# Mutational analysis of a minibinder against a Bacteroidia protein

The target was the Type I restriction enzyme R protein N-terminal domain-containing protein from Bacteroidia.

Target sequence: MQALKLPPFDARVKEEKGKKHIFDIIRKKFVVLTPEEWVRQHFIHFMLAAKYPASLMAVERMVVVNGLRQRADIVLYNRQGKPALIVECKAPEVPVNNTTLAQAARYNIPLQVDYLVVTNGMDNYCILLDKTGQNHQVIGQMPDFETINGKTV

Starting minibinder: MNNEYPGAKLHLESDKSLEEWEEKLKEFLKELKEKFPNLSYEIEKDKDELIVKIKAGDDKSKIEIKEEDGDSKVKLEGPASELFDKVQEFLLNQ

Folding the sequences together gives this model.
Amino acid sequence: MQALKLPPFDARVKEEKGKKHIFDIIRKKFVVLTPEEWVRQHFIHFMLAAKYPASLMAVERMVVVNGLRQRADIVLYNRQGKPALIVECKAPEVPVNNTTLAQAARYNIPLQVDYLVVTNGMDNYCILLDKTGQNHQVIGQMPDFETINGKTV
Amino acid sequence: MNNEYPGAKLHLESDKSLEEWEEKLKEFLKELKEKFPNLSYEIEKDKDELIVKIKAGDDKSKIEIKEEDGDSKVKLEGPASELFDKVQEFLLNQ
Repeated sequence: MQALKLPPFDARVKEEKGKKHIFDIIRKKFVVLTPEEWVRQHFIHFMLAAKYPASLMAVERMVVVNGLRQRADIVLYNRQGKPALIVECKAPEVPVNNTTLAQAARYNIPLQVDYLVVTNGMDNYCILLDKTGQNHQVIGQMPDFETINGKTV
Repeated sequence: MNNEYPGAKLHLESDKSLEEWEEKLKEFLKELKEKFPNLSYEIEKDKDELIVKIKAGDDKSKIEIKEEDGDSKVKLEGPASELFDKVQEFLLNQ
């Protein structure tokens, strides 16, 4: 597992049958440690350190909006129970560029979230989406939770 | 105050023996010194435990390895730094 450009966190790792597993504090279980999982776990802890409520986060959750079902790497719900922010996690060797961001924005239109994050652990982008999916704005930092929650109130 | 190494922690449960860890760590520390010319380290060893304290300027990391019931419990502690990142990467790639 390579070093990422995300803050380190208290990691619990165990080796079982020649494979490393990492403890996921949201799902409350050990999962196979892959390069993408390493990014996902880093980003989960980054969000928690930014005071996003753990009880409103879900990991690898099937999200259903208007009959469409999509699995989200990380989803943050607002206090009304609606998906408000999605994180897409990539392995560190997968590039994140303008084409990647546009594709992620288009793919996530059906989920009707306000914010999309795309991260490979080396580059992290937060995107503000409009509801039509025709426009998106890269913003310089992740919004605080109250901003995310107030956008849908 | 007992914790000279505040910051992030890694807890790793490994099937490697203490002897295997010692051999791997000694090789790693030689390579690490090439990247951090101001590196210093101390190795403390007894029957069931290996402690490695690493310093590079103001950065420091501590590795504790305890062998219990044929398994090793590895603990890494230290402030966030390039040093911490290199040590964590090494431990996770073994």

All structures and binding outcomes described here were predicted in silico by a model, and none was measured.

## Trial 1. H11Y

The mutation H11Y, in the binder's first strand, was predicted to be advantageous. Like the histidine before it, Tyr11 formed backbone hydrogen bonds with target Ala11 and Val13 and rested against target Arg12. Since the partners were unchanged, the contacts did not explain the gain, although the larger ring may have covered the arginine side chain better. This variant became the parent.

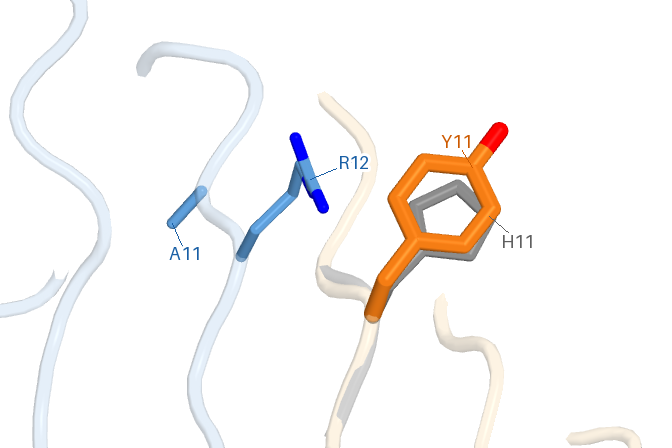
H11Y beside target Ala11 and Arg12, with the old side chain in gray, the new one in orange and target residues in blue. The close-ups each come from a single predicted structure, whose polar contacts are dashed; the text goes by what most predictions agree on, which may be fewer bonds.

## Trial 2. A8L

A8L made the design less likely to bind, by the model. This position, in the loop preceding the first strand, still touched target Pro8 and Phe9, but binder Leu10 lost contact with target Val13, and binder Ala80 with target Pro8. Accommodating the branched leucine may have shifted neighbouring parts of the interface. The parent was retained.

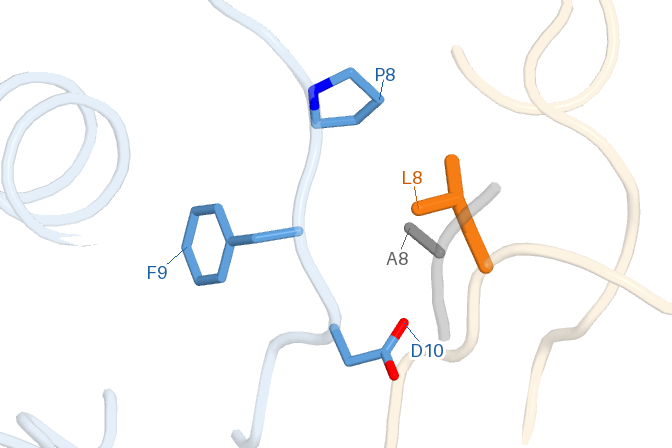
A8L with target Pro8, Phe9 and Asp10.

## Trial 3. L91Q

In the second helix, L91Q was predicted to be tolerated, with no clear gain or loss. Leucine and glutamine alike only grazed target Lys20, suggesting that the interface depended little on this side chain. A hydrogen bond appeared between binder Glu89 and the backbone of target Ala3 without evident benefit, and the mutation was not kept.

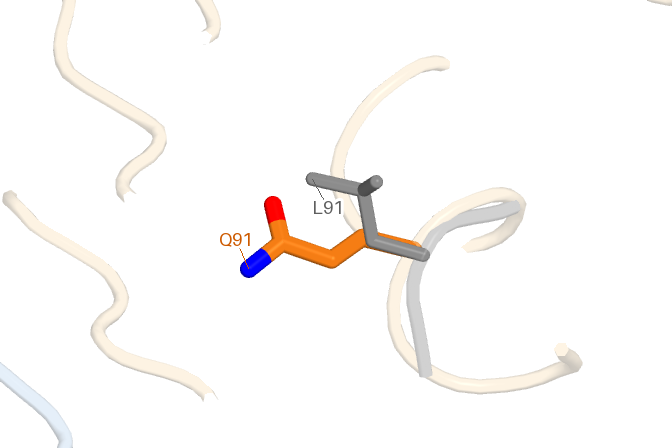
L91Q, with no target residue near enough to be drawn.

## Trial 4. E13I

The E13I variant was expected to be a weaker binder and was set aside. Isoleucine preserved the first strand's backbone pairing with target Val13 and Glu15, as well as the contact with target Lys14. It did, however, remove a negative charge next to that lysine, so a lost electrostatic attraction was a plausible cause.

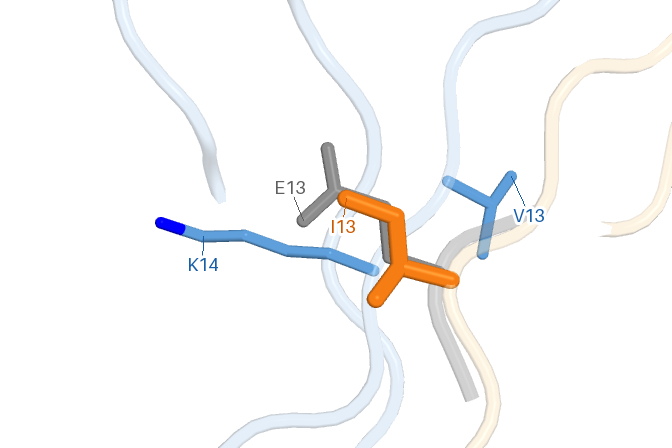
E13I alongside target Val13 and Lys14.

## Trial 5. L92V

L92V was predicted to destabilize the complex severely. In the parent, Leu92 reached from the second helix to target Met1, Val13 and Trp38, while its backbone hydrogen-bonded to target Lys20. Valine kept only the Met1 contact. Although still hydrophobic, it was probably too short to fill the space between these residues, and leucine was retained.

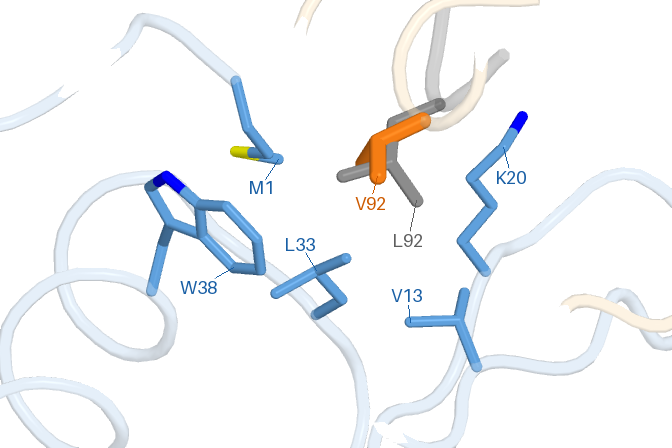
L92V among target Met1, Val13, Lys20, Leu33 and Trp38.

## Trial 6. Y11W, E13N, D85L and L91D

Together, Y11W, E13N, D85L and L91D left the design far less likely to bind, by the model. The variant could not be placed reliably on the target, so its contacts were unknown. In the parent, binder Tyr11 and Glu13 lay against target Arg12 and Lys14, binder Asp85 met target Ala3, and binder Leu91 was peripheral. Losing the charge at position 13 or placing aspartate within a helix could have contributed, but no single mutation could be blamed. None was kept.

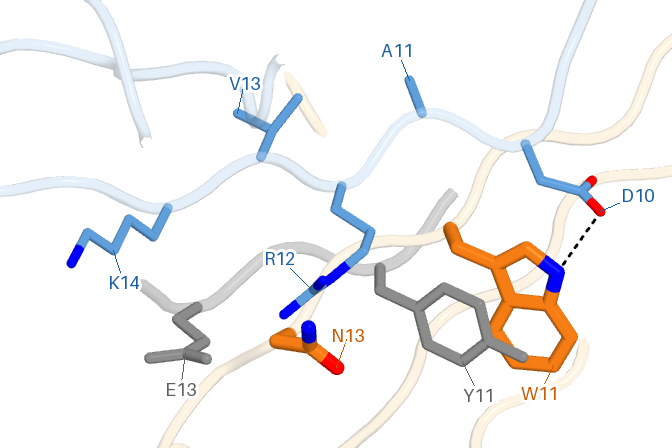
Y11W and E13N with the target segment from Asp10 to Lys14.

## Trial 7. D15N

The loop mutation D15N was predicted to be neutral. Binder Asp15 had sat close to the similarly charged target Glu15. Asparagine removed that pairing of negative charges, and its backbone formed a hydrogen bond to the glutamate. The absence of a gain suggested that the repulsion had cost little. The parent was unchanged.

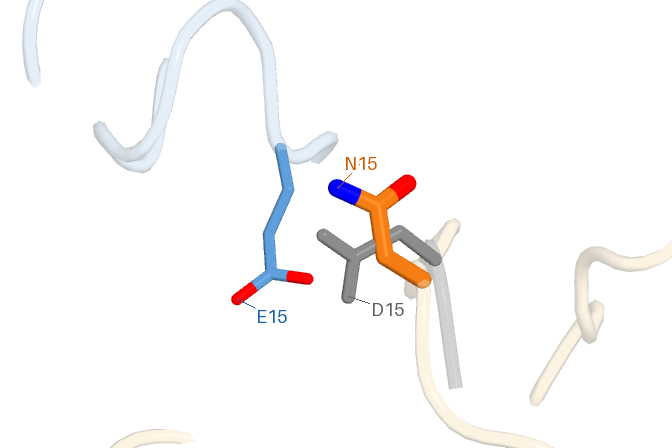
D15N next to target Glu15.

## Trial 8. Q88P

A weaker binder was expected from Q88P. Gln88 had leaned on target Trp38 from the second helix, whereas proline made no persistent contact with the target. Proline also lacks the amide hydrogen needed for helical hydrogen bonding, so it may have disturbed the turn leading to binder Leu92. Glutamine stayed in place.

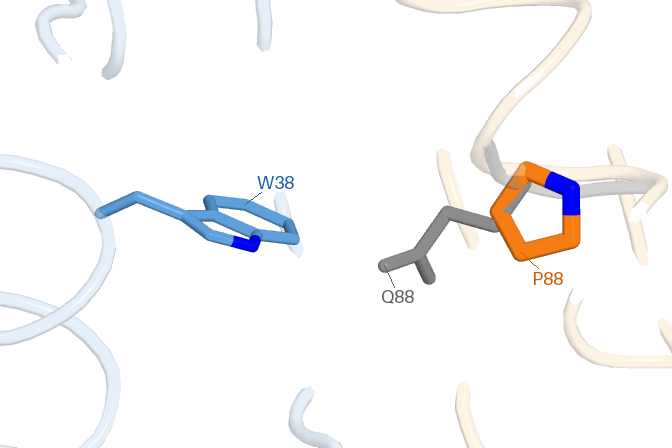
Q88P near target Trp38.

## Trial 9. E13L

E13L was predicted to be damaging and was not adopted. The backbone bonds to target Val13 and Glu15 persisted, as did the contact with target Lys14. Because leucine and isoleucine branch differently yet both fared worse, the loss of the carboxylate beside the lysine seemed a likelier explanation than side-chain shape.

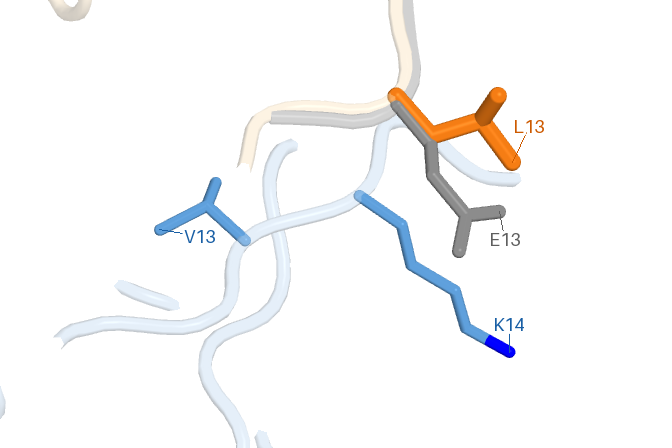
E13L with target Val13 and Lys14.

## Trial 10. Y11H, E22A, E67K and Q94N

The combination of Y11H, E22A, E67K and Q94N was about as likely to bind as the parent, by the model. His11 maintained the strand pairing but did not engage target Arg12. Binder Gln94 had made a backbone hydrogen bond to target Lys20, whereas Asn94 merely brushed that residue and target Glu15. Binder positions 22 and 67 had no lasting target contact in either form.

The contacts did not explain why undoing H11Y carried no penalty here. The other mutations may have compensated, or the advantage of tyrosine may have depended on context. The parent, with Tyr11, was retained.

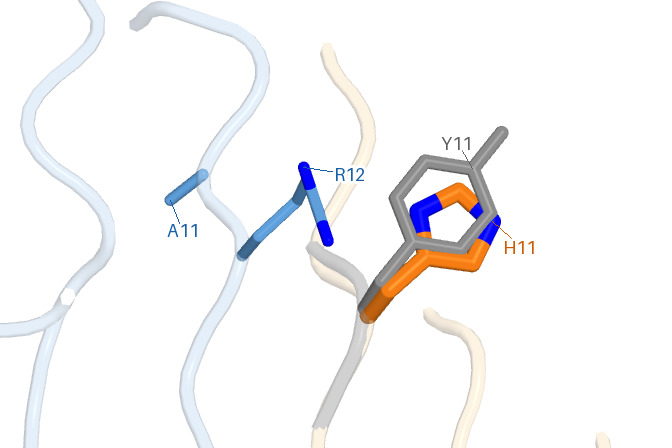
Y11H beside target Ala11 and Arg12.

## Trial 11. K35L

K35L was predicted to be tolerated, without improving on the parent. Neither lysine nor leucine at this site in the first helix engaged the target consistently, which probably explained why exchanging a charge for a hydrocarbon mattered so little. It was not carried forward.

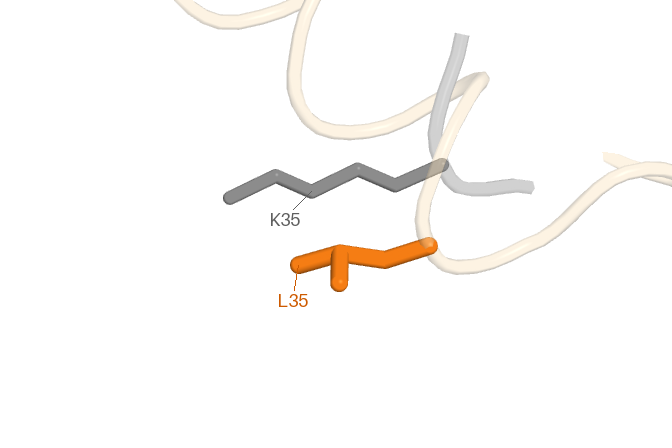
K35L, with no target residue within drawing range.

## Trial 12. L92T

With L92T, the design was expected to be a much weaker binder, and no reliable bound arrangement emerged. Threonine resembles valine in size and branching but adds a hydroxyl, a poor match for the nonpolar surface of target Met1, Val13 and Trp38. Both substitutions thus pointed to a need for leucine's hydrophobic reach, and perhaps for its greater helix propensity. Leu92 remained.

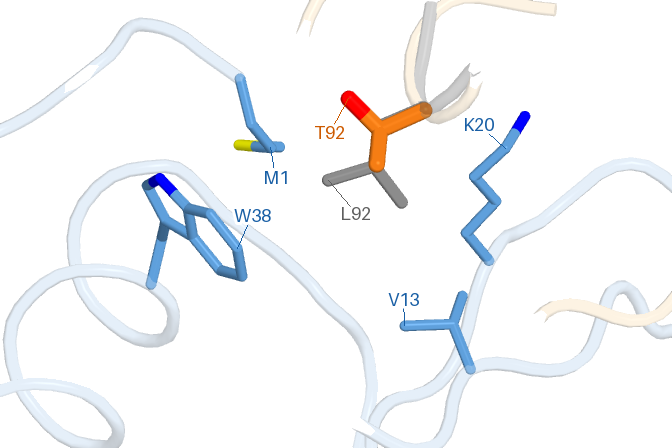
L92T laid onto the parent's pose, with target Met1, Val13, Lys20 and Trp38.

## Trial 13. D15E

D15E was predicted to stabilize the complex. Longer than aspartate by one methylene group, the binder's new glutamate lay along target Glu15 and Glu16 and hydrogen-bonded to the backbone of target Lys17 and Gly18. Its own backbone also bonded to target Glu15, whose negative charge remained nearby.

Asparagine had gained that last bond without benefit, so the improvement probably came from the added packing and the reach to the target loop, where backbone amides can donate hydrogen bonds to a carboxylate. The new parent carried H11Y and D15E.

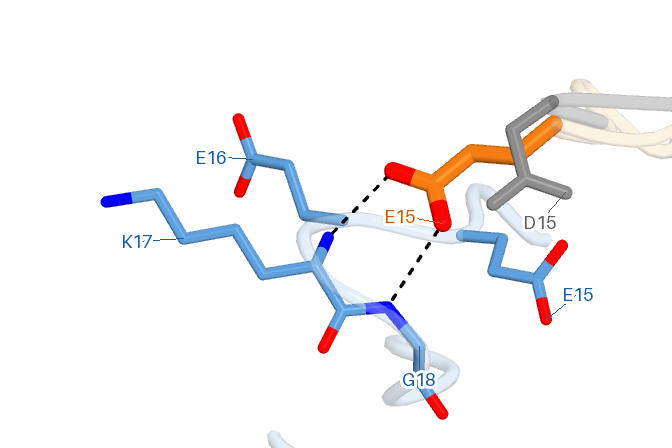
D15E with target Glu15, Glu16, Lys17 and Gly18.

## Trial 14. A8Y

By the model, A8Y left the likelihood of binding essentially unchanged. Tyrosine touched target Pro8 and Phe9 just as alanine had, without the losses elsewhere that accompanied leucine. Bulk alone therefore could not account for the A8L result, and a flat ring may simply have been easier to accommodate. The mutation was not kept.

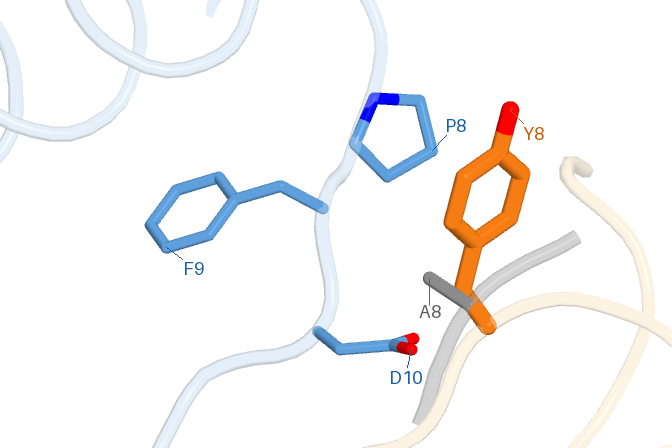
A8Y near target Pro8, Phe9 and Asp10.

## Trial 15. Y5R, L10Y, K16Q and E89Q

Introduced together, Y5R, L10Y, K16Q and E89Q were predicted to be highly damaging. Binder Tyr5 had rested on target Pro7 and Pro8, and arginine gave up this packing. The other sites kept their partners: Tyr10 met target Ala11 and Val13, Gln16 remained at the fringe of target Glu15, and Gln89 touched target Gln2.

Aromatic rings stack well on prolines, which made the loss of Tyr5 a reasonable suspect, but crowding by the larger Tyr10 could not be excluded. The whole set was discarded.

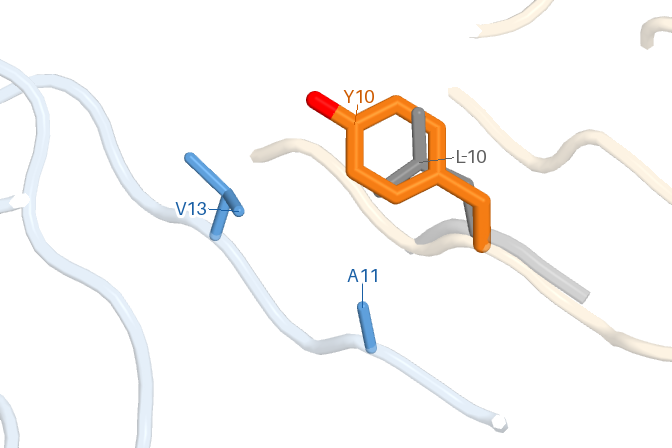
L10Y against target Ala11 and Val13.

## Trial 16. A8P, E27D, F84Y and D85R

The variant bearing A8P, E27D, F84Y and D85R was expected to be a stronger binder. Where binder Asp85 had touched target Ala3, Arg85 hydrogen-bonded to the backbone of target Leu4 and Leu6 and lay against target Pro8. Binder Tyr84 also settled on that proline, which phenylalanine had scarcely reached. The binder's own Pro8 preserved the contacts with target Pro8 and Phe9, while position 27 still had no stable target contact. The backbone bond from binder Leu92 to target Lys20 was lost.

Arginine's long side chain and hydrogen-bond donors suit the exposed carbonyls of a loop, so a closer hold on the target's N-terminal segment was a plausible source of the gain. No mutation was tested alone, however, and all four passed into the parent.

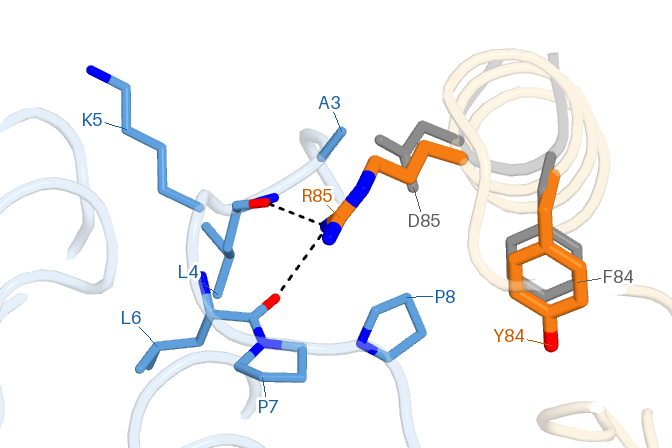
D85R and F84Y with the target segment from Ala3 to Pro8.

## Trial 17. L12T

L12T, in the first strand, was predicted to destabilize the complex greatly. Threonine still touched target Val13, but binder Glu13 lost its backbone pairing with target Glu15, and binder Glu15 lost both its backbone bond and its packing with that same residue. The larger, nonpolar leucine may have held this end of the strand in position. The mutation was rejected.

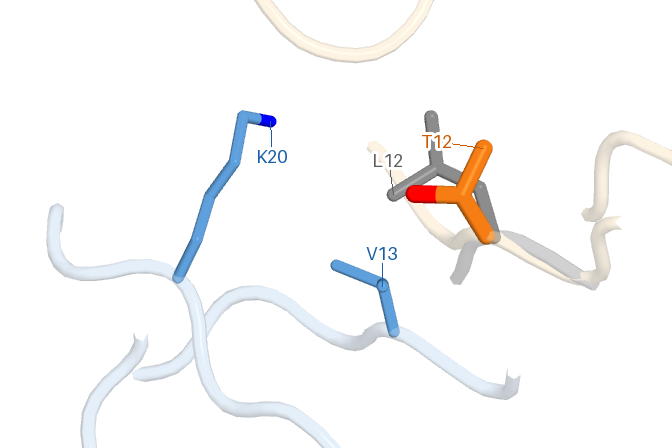
L12T with target Val13 and Lys20.

## The final design and the preferences of the target

The best design came from trial 16 and carried A8P, H11Y, D15E, E27D, F84Y and D85R. By the model, it was far more likely to bind than the starting design, and its interface was predicted with confidence.

Final sequence: MNNEYPGPKLYLESEKSLEEWEEKLKDFLKELKEKFPNLSYEIEKDKDELIVKIKAGDDKSKIEIKEEDGDSKVKLEGPASELYRKVQEFLLNQ

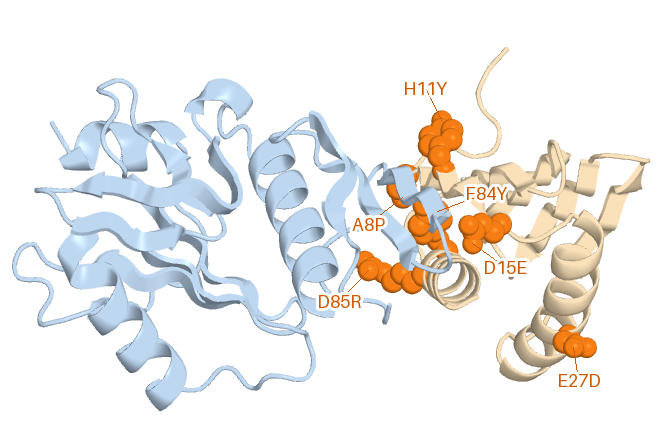
The final complex, with the target in pale blue, the binder in pale orange and side chains that differ from the start as orange spheres.

The predictions favored a binder strand, spanning positions 9 to 13, that paired through its backbone with target Ala11 to Glu15. Along it they preferred leucine at 12 against target Val13, glutamate at 13 beside target Lys14 and, less certainly, tyrosine at 11 over target Arg12. At binder position 15, a glutamate long enough to reach the backbone of target Lys17 and Gly18 was favored despite the nearby negative charge.

On the second helix, the predictions called for leucine at 92 to bridge target Met1, Val13 and Trp38, with binder Gln88 also meeting the tryptophan. Around target Pro8, they favored binder Pro8, Tyr84 and Arg85 as part of a group, and gave tentative support to keeping Tyr5. Single mutations at binder positions 35 and 91 offered nothing. The changes to avoid, on this computed evidence, were short β-branched residues at 92, threonine at 12, aliphatic residues at 13, proline at 88 and leucine at 8.